# Editing a nanobody against the spore protease YyaC

YyaC is a spore protease from Bacillota. The site considered here combines its N-terminal strand, the following loop and helix, and residues near its C-terminus.

Target sequence: MNPIEVHYKNSFAAIKIGHYLRPQINRSSAIVCIGTDKCIVDSLGPLTGTLLSKENLTVDIYGTLDRPVHALNINDYMKIIRNKNYDRIIAIDACLSNKKNHGIIEVREGPITPGKGIGKILPEIGDLSIIGVVDSSDRDFHDLIQDTRLSLIYEMAEIICKGIAAGINMRLGEESDSRRQVSISSF

Starting nanobody: QVQLQESGGGLVQPGGSLRLSCAASGFTFSDHNMYWVRQAPEKGLEWVSVIFSDDGKTMYADSVKGRFTVSRDNAKNTLYLQMNSLKPEDAAQYYCSKDFPSDLSPPKFVRGQGTQVTVSS

Computed backbone of the complex, before any changes:
Amino acid sequence: MNPIEVHYKNSFAAIKIGHYLRPQINRSSAIVCIGTDKCIVDSLGPLTGTLLSKENLTVDIYGTLDRPVHALNINDYMKIIRNKNYDRIIAIDACLSNKKNHGIIEVREGPITPGKGIGKILPEIGDLSIIGVVDSSDRDFHDLIQDTRLSLIYEMAEIICKGIAAGINMRLGEESDSRRQVSISSF
Amino acid sequence: QVQLQESGGGLVQPGGSLRLSCAASGFTFSDHNMYWVRQAPEKGLEWVSVIFSDDGKTMYADSVKGRFTVSRDNAKNTLYLQMNSLKPEDAAQYYCSKDFPSDLSPPKFVRGQGTQVTVSS
């Protein structure tokens, strides 16, 4: 499928993400949220994972604020995940990009390569990737820490969470009674 | 120059049917996902349905699934919502909407002036 890009402020962002995921996700899927809350620009993944865990979805979720999946432990998590033989792994991560891409959520086929910017050789993760552009790649670390807004990270995480839940519920909701439904009616 | 004009609302009894239309102009209609949203008194906007431009697939809010059908006629630049088995809870002002490409910043929300659906016994 061709990748999609949506701005997190788009009124239909969660619906568009759900549409992309609907044919790709099933009950034998896992969501792997990459990052840590120790640095704000790297917190999108674990925040999204925490929000997803509250939804009682039928898919497995790895990476939360209190149990993050990051560069130092990702090899251990990948051993666990590979042993489970999931049909689909959806990886979620933040990135920096050109200023014009600020606030864009990209959803595409193919893996994320964590730790690429620090010169480590780490495993690729995911059959599908959801990537949020949280700030510009040309800003230094002090500016990123001071200026990146948690409100942006949280809003992006909410949109990604709603999109994933919508895709799962629409794909699986016809096969099961309404155990858990996510409302996407609020803007 | 984008214009959306909803029509087809009215008063109907519970269990009745209505068909809403949305006439679109000022953009290439066939290139855009088209949405129905609604607003009841003292409530926020609620998403109702979407028809996607890339594959023609549809999605519905759980509250209307199985009762409402969205469709489009790209030759007439018109979006439709067939509403069957109407309930008092469906009474609202109904709007059609389009999204903008992701490269707009900030994204704009575009809708018409709406059409009123009233359901009463």
């Amino acid at each position: 499928m061709n990748p999609i890009e949506v701005h997190y402020k788009n009124s239909f962002a969660a619906i568009k993400i759900g549409h992309y995921l609907r044919p790709q996700i099933n009950r034998s899927s896992a969501i792997v949220c990459i990052g840590t809350d120790k640095c704000i620009v790297d917190s999108l993944g674990p925040l999204t994972g925490t929000l997803l865990s509250k939804e009682n979805l039928t898919v497995d979720i790895y990476g939360t604020l209190d149990r993050p999946v990051h560069a130092l432990n990702i090899n251990d998590y990948m051993k666990i995940i590979r042993n489970k033989n999931y049909d689909r792994i959806i990886a979620i991560d933040a990135c920096l990009s050109n200023k014009k891409n600020h606030g864009i959520i990209e959803v595409r086929e193919g893996p994320i390569t964590p730790g690429k910017g620090i010169g480590k050789i780490l495993p690729e993760i995911g059959d599908l990737s959801i990537i949020g552009v949280v700030d510009s790649s040309d800003r230094d670390f002090h500016d990123l820490i001071q200026d990146t807004r948690l409100s942006l990270i949280y809003e992006m995480a909410e949109i990604i969470c709603k999109g994933i839940a919508a895709g799962i519920n629409m794909r699986l909701g016809e096969e099961s009674d309404s155990r858990r439904q996510v409302s996407i009616s609020s803007f | 120059q984008v214009q959306l004009q909803e029509s087809g609302g009215g008063l109907v009894q519970p269990g009745g049917s209505l068909r809403l239309s949305c006439a679109a102009s000022g953009f290439t209609f066939s290139d855009h996902n088209m949405y129905w949203v609604r607003q009841a008194p003292e409530k926020g906007l609620e998403w109702v349905s979407v028809i996607f431009s890339d594959d023609g697939k549809t999605m519905y809010a759980d509250s209307v699934k199985g009762r409402f059908t969205v469709s489009r006629d790209n030759a007439k630049n018109t979006l439709y919502l067939q509403m069957n088995s109407l309930k008092p809870e469906d009474a609202a002002q109904y709007y059609c909407s389009k999204d903008f490409p992701s490269d707009l910043s900030p994204p704009k929300f575009v809708r018409g002036q709406g059409t009123q659906v009233t359901v009463s016994s």

Every structure and binding outcome below came from computation, with no experimental measurement behind it. Residues are numbered sequentially along each chain, without an antibody numbering scheme.

In the starting model, nanobody residues Tyr35, Val37, Leu45 and Trp47 covered a hydrophobic surface formed by the target's Phe12, Ile15, Ile184 and Phe187. CDR2 lay against the helix bearing His19, while CDR3 reached the N-terminal strand and loop. Each mutant was made from, and compared with, the best design so far, called the incumbent.

## Phenylalanine 52 to asparagine

The nanobody's Phe52, in CDR2, rested against Ile15 and His19 of the target helix. With asparagine there, the mutant scored below the starting design. It gave no reliable pose, but a small polar amide would probably cover Ile15 less well than the ring had.

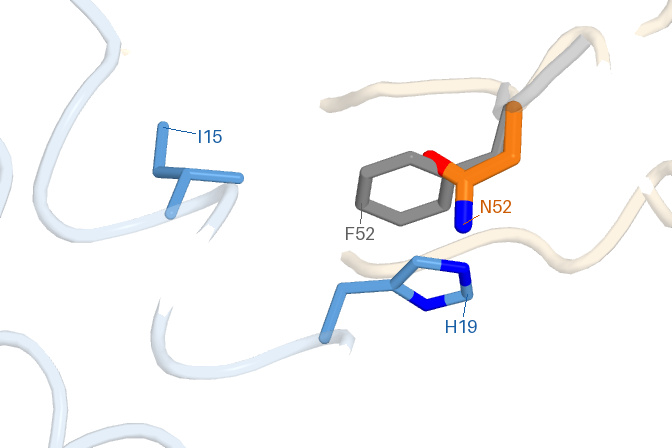
Phenylalanine 52 to asparagine, laid onto the incumbent's pose, with the old side chain gray, the new one orange, and target Ile15 and His19 blue. These views use one predicted model apiece and draw its polar contacts as dashes; some don't hold up in repeat predictions, and the text doesn't count them.

## Aspartate 99 to glycine

Asp99 in CDR3 formed a salt bridge with the target's Lys16. Glycine in its place was predicted to destabilize the complex. The binding geometry was uncertain, though the lost charge pair was a likely cause, perhaps along with a more flexible loop.

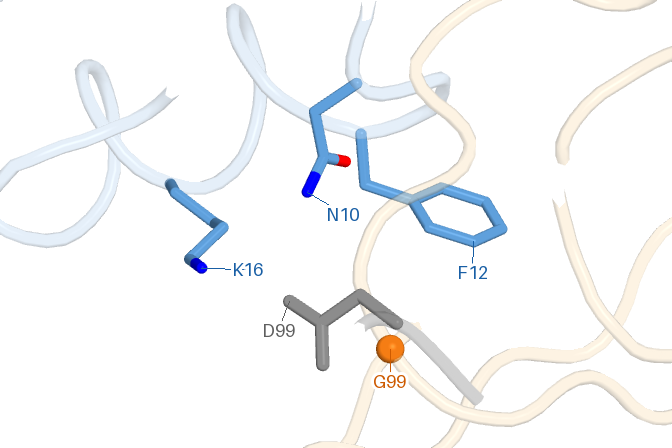
Aspartate 99 to glycine, overlaid on the incumbent's pose near target Asn10, Phe12 and Lys16.

## Phenylalanine 52 to glutamine and serine 102 to threonine

This mutant replaced both the ring lying on target Ile15 and His19 and a CDR3 serine that touched target Glu5 and hydrogen-bonded to its backbone. The pair was predicted to be damaging. No dependable pose emerged, and the cost could not be divided between losing the ring and adding a methyl group at 102.

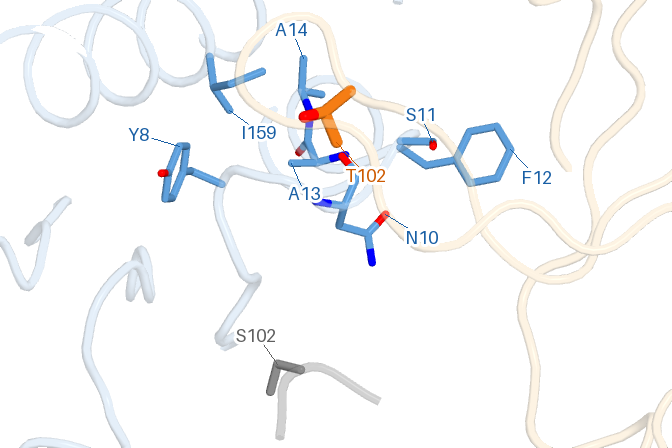
Serine 102 to threonine, overlaid on the incumbent's pose, with target residues including Tyr8, Asn10 and Phe12.

## Phenylalanine 109 to tyrosine

Phe109 of CDR3 leaned on Ser11 and Phe12 in the target loop. The tyrosine mutant scored below the incumbent and could not be placed with confidence. Its added hydroxyl may have been too bulky or too polar beside Phe12.

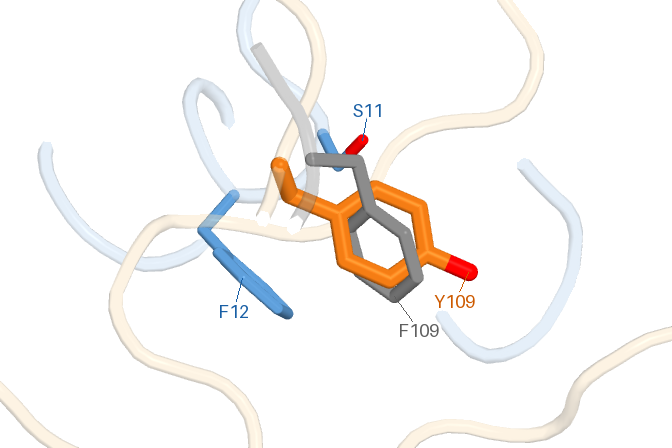
Phenylalanine 109 to tyrosine, superimposed on the incumbent's pose beside target Ser11 and Phe12.

## Serine 105 to tyrosine

Ser105 in CDR3 only grazed the target's His7. Putting tyrosine there was predicted to be damaging. Without a trustworthy pose the cause stayed unclear, although the loop may have lacked room for a large ring.

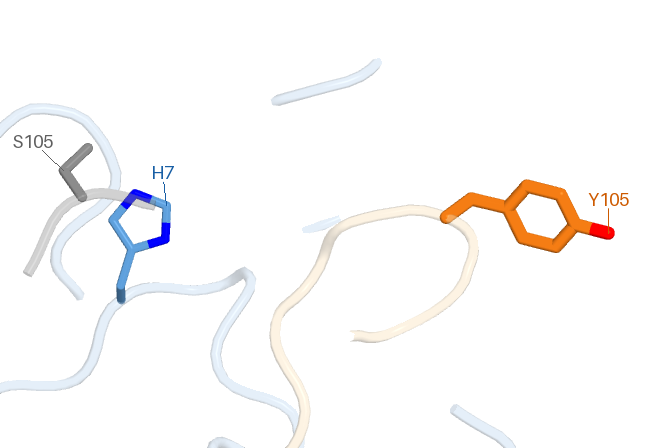
Serine 105 to tyrosine, overlaid on the incumbent's pose next to target His7.

## Phenylalanine 52 to arginine

Here arginine replaced the CDR2 ring that covered target Ile15 and His19. The edit was predicted to destabilize the complex, so the starting design remained the incumbent. The mutant's placement was unresolved, but a flexible, charged chain was presumably a poor substitute for a flat nonpolar face.

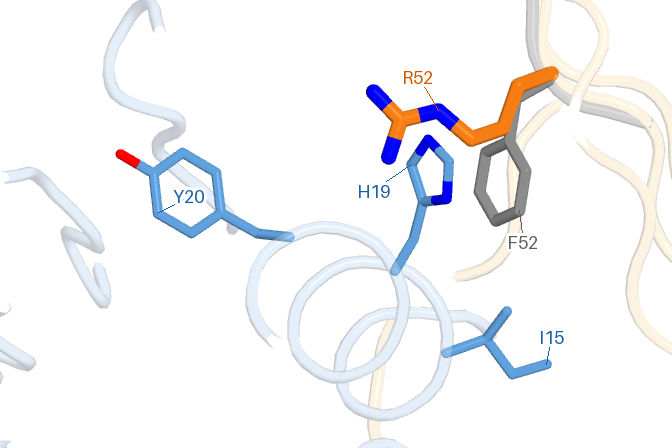
Phenylalanine 52 to arginine, laid onto the incumbent's pose with target Ile15, His19 and Tyr20.

## Phenylalanine 100 to tyrosine

Phe100 in CDR3 made only glancing contact with target Asn10 and Lys16. The tyrosine mutant scored above the starting design and became the incumbent. Tyr100 merely brushed Lys16, so the contacts in this model did not explain the gain.

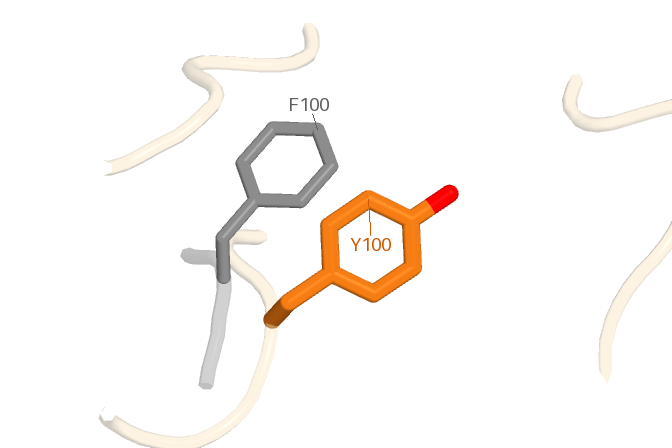
Phenylalanine 100 to tyrosine, with no target residue near enough to be drawn.

## Aspartate 99 to tryptophan

With Tyr100 carried forward, tryptophan replaced the aspartate paired with target Lys16. This mutant scored far below the incumbent and had no convincing pose. The edit removed the negative charge, and the large indole may also have crowded the interface.

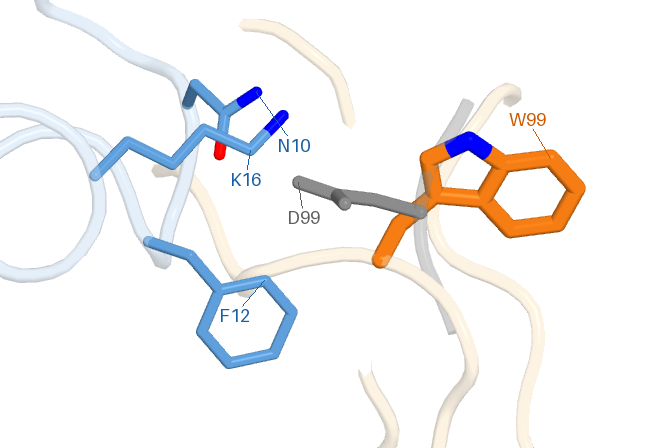
Aspartate 99 to tryptophan, superimposed on the incumbent's pose near target Asn10, Phe12 and Lys16.

## Phenylalanine 52 to tyrosine and aspartate 54 to isoleucine

Both CDR2 residues touched the target's His19, with Asp54 hydrogen-bonding to it and Phe52 also covering Ile15. Together the edits were predicted to be severely damaging, and no pose could be trusted. Isoleucine's side chain cannot make that hydrogen bond, which may have mattered, but neither edit was tested alone.

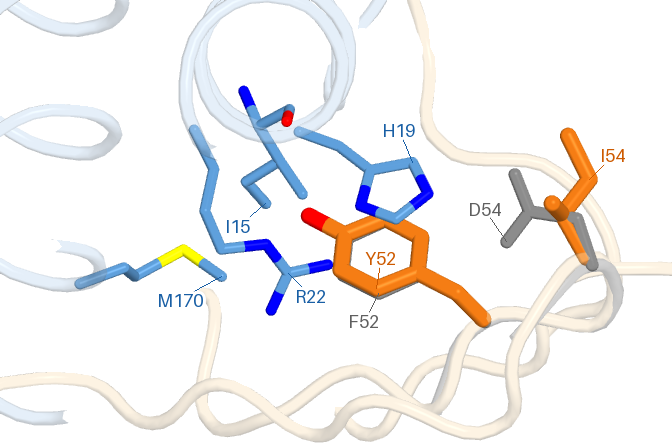
Phenylalanine 52 to tyrosine and aspartate 54 to isoleucine, overlaid on the incumbent's pose with target Ile15, His19, Arg22 and Met170.

## Phenylalanine 109 to leucine

Leucine replaced the CDR3 ring that lay against target Ser11 and Phe12. The edit was predicted to stabilize the complex and joined Tyr100 in the incumbent. Leu109 kept the packing against Phe12 but not Ser11, and the backbone of Tyr100 gained a hydrogen bond to target Lys16. A smaller hydrophobic side chain may have let CDR3 settle more favorably.

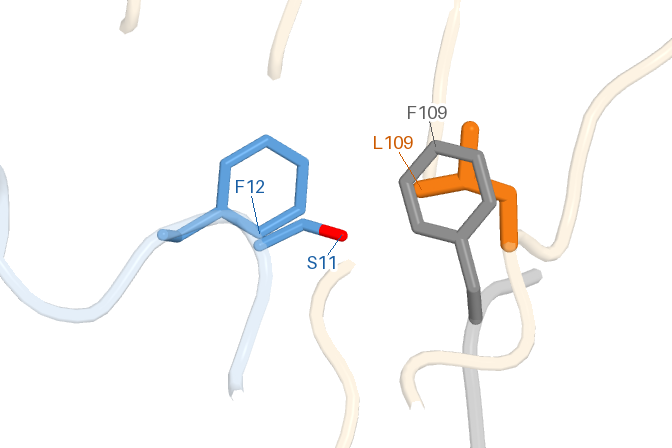
Phenylalanine 109 to leucine, beside target Ser11 and Phe12.

## Phenylalanine 52 to serine

In the new incumbent, Phe52 still sat on target Ile15 and His19. Serine there was predicted to destabilize the complex greatly. The modelling settled on no clear pose, but so short a side chain would probably leave that patch of helix uncovered.

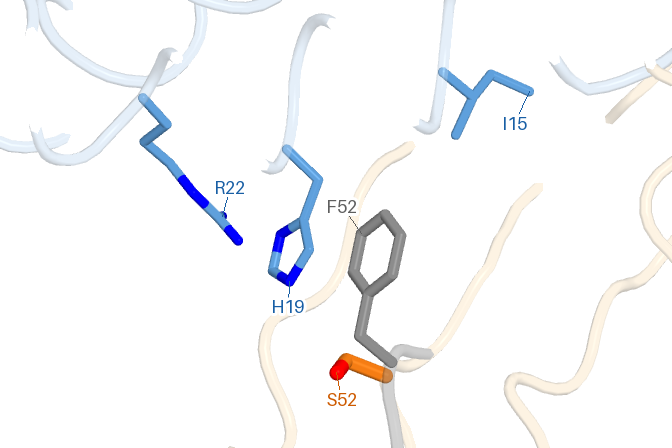
Phenylalanine 52 to serine, laid onto the incumbent's pose near target Ile15, His19 and Arg22.

## Leucine 104 to isoleucine and proline 106 to glutamate

In CDR3, Leu104 lightly touched target His7 and Asn10, while Pro106 had no consistent contact with the target. The double edit was predicted to be advantageous, and both changes entered the incumbent.

The backbone of Ile104 now hydrogen-bonded to target Asn10, and Glu106 just reached Ser11. Nearby, the nanobody's Tyr100 gained packing and a hydrogen bond with Ser11. Since the new side chains made little contact themselves, the benefit probably came through loop shape. Both isoleucine's branching and the removal of proline's ring can alter backbone preferences, and neither edit could be credited alone.

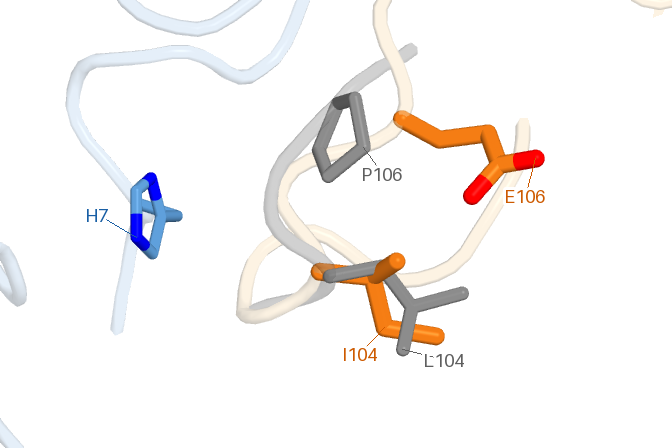
Leucine 104 to isoleucine and proline 106 to glutamate, with target His7.

## Aspartate 103 to tyrosine

Asp103 of CDR3 lay against target Glu5 and shared a backbone-to-backbone hydrogen bond with it, bringing two negative charges close. The tyrosine mutant scored far below the incumbent, with no reliable pose. Any relief of repulsion was apparently outweighed, perhaps because the ring disturbed the loop conformation needed for backbone pairing.

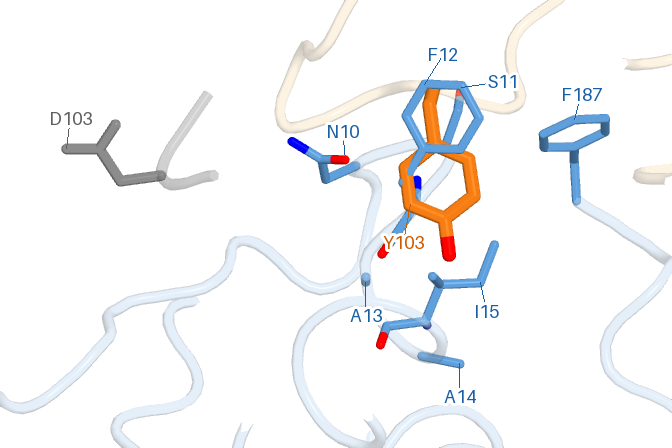
Aspartate 103 to tyrosine, overlaid on the incumbent's pose, with target residues including Asn10, Phe12, Ile15 and Phe187.

## Phenylalanine 52 to leucine

This edit put an aliphatic side chain where the CDR2 ring met target Ile15 and His19. It was predicted to be highly damaging and left the binding mode uncertain. Hydrophobicity alone seemed insufficient, possibly because His19 is better matched by a flat aromatic partner.

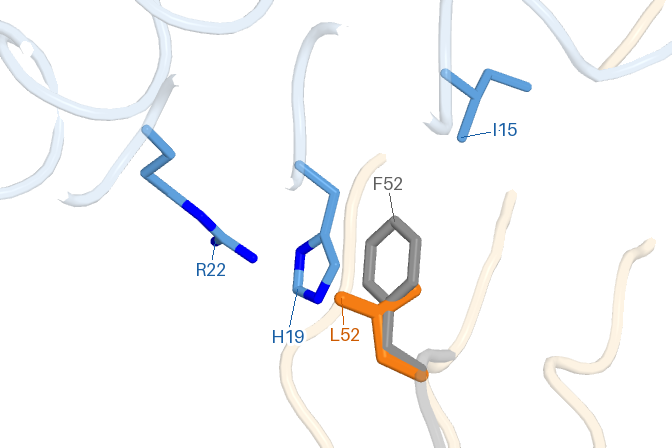
Phenylalanine 52 to leucine, superimposed on the incumbent's pose with target Ile15, His19 and Arg22.

## Aspartate 99 to methionine

Methionine took the place of the CDR3 carboxylate that bridged to target Lys16. The mutant scored far below the incumbent and could not be positioned reliably. Tiny, bulky and flexible replacements had now all done worse, pointing to the missing charge as the shared cause.

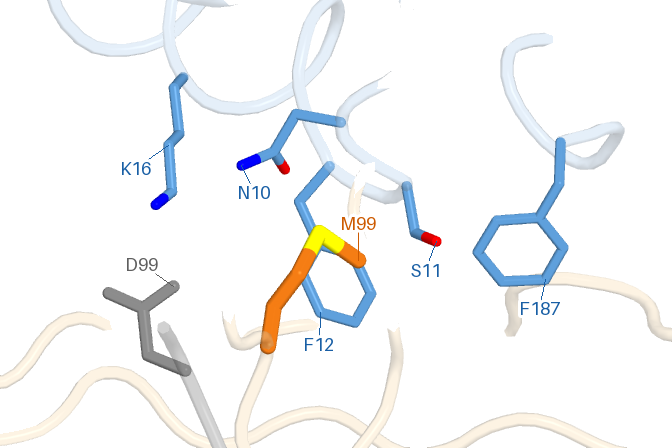
Aspartate 99 to methionine, overlaid on the incumbent's pose, with target residues including Asn10, Phe12 and Lys16.

## Aspartate 55 to histidine

Asp55 in CDR2 made only marginal contact with target His19 and Arg22. Histidine was predicted to destabilize the complex strongly, and no credible pose resulted. Such light contacts did not account for so large a loss, though aspartate may have attracted Arg22 from a distance or supported the CDR2 turn.

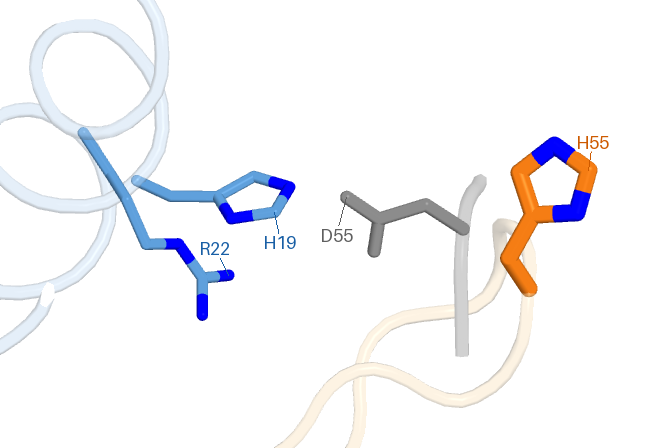
Aspartate 55 to histidine, laid onto the incumbent's pose beside target His19 and Arg22.

## Leucine 109 to methionine

The nanobody's Leu109 rested on target Phe12. Methionine was predicted to be tolerated, scoring about level with the incumbent, which kept its leucine. Met109 made the same contact, suggesting that either nonaromatic, hydrophobic side chain could fill this space.

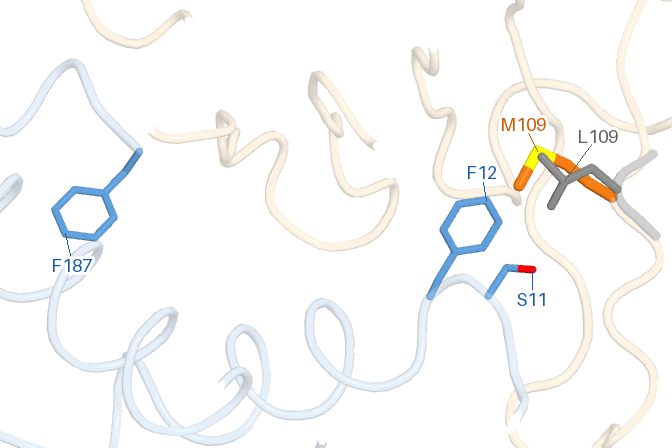
Leucine 109 to methionine, with target Ser11, Phe12 and Phe187.

## Tyrosine 100 to histidine

By now the nanobody's Tyr100 lay against target Asn10, Ser11 and Phe12. Its side chain hydrogen-bonded to Asn10 and Ser11, including the latter's backbone, and its own backbone bonded to Lys16. The histidine mutant scored below the incumbent. Only the backbone bond to Lys16 survived, probably because the smaller ring could not reach as far as tyrosine's hydroxyl.

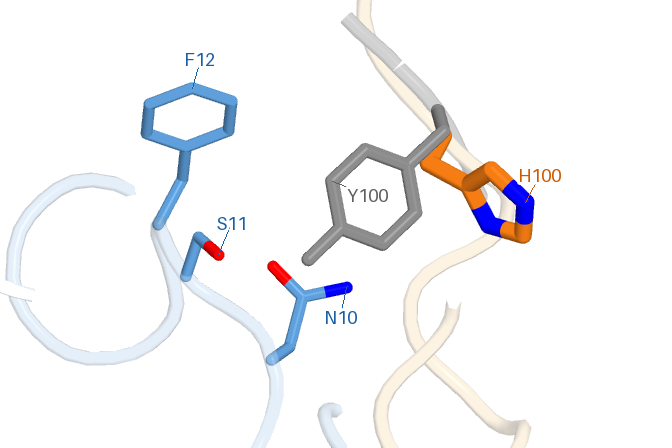
Tyrosine 100 to histidine, beside target Asn10, Ser11 and Phe12.

## The best design and what the target wants

The best design combined phenylalanine 100 to tyrosine, leucine 104 to isoleucine, proline 106 to glutamate and phenylalanine 109 to leucine, all in CDR3. It scored far above the start, with a confidently predicted interface.

Its sequence: QVQLQESGGGLVQPGGSLRLSCAASGFTFSDHNMYWVRQAPEKGLEWVSVIFSDDGKTMYADSVKGRFTVSRDNAKNTLYLQMNSLKPEDAAQYYCSKDYPSDISEPKLVRGQGTQVTVSS

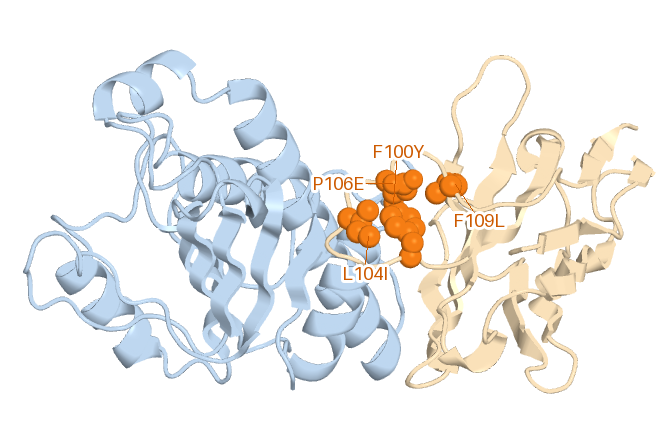
The whole final complex, with the target pale blue, the nanobody pale orange, and side chains that differ from the start as orange spheres.

The predictions favored a binder that combined hydrophobic packing with a closely fitted, hydrogen-bonding CDR3. Nanobody Tyr35, Val37, Leu45, Trp47, Val50 and Met59 covered the target's Phe12, Ile15, Met170, Ile184 and Phe187, and Lys57 paired with target Glu174, although none of these positions was varied.

Among the edited positions, the predictions favored phenylalanine at 52 against target Ile15 and His19, aspartate at 99 opposite Lys16, tyrosine at 100 for Asn10 and Ser11, and leucine or methionine at 109 against Phe12. Ile104 and Glu106 were favored as a pair, in a loop whose backbone bonded to target Glu5, His7 and Asn10.

They argued against giving up the ring at 52 or the charge at 99, and against tyrosine at 103, 105 or 109. They also supported keeping Asp55, despite its faint contacts, and less certainly Asp54, which was changed only alongside another residue.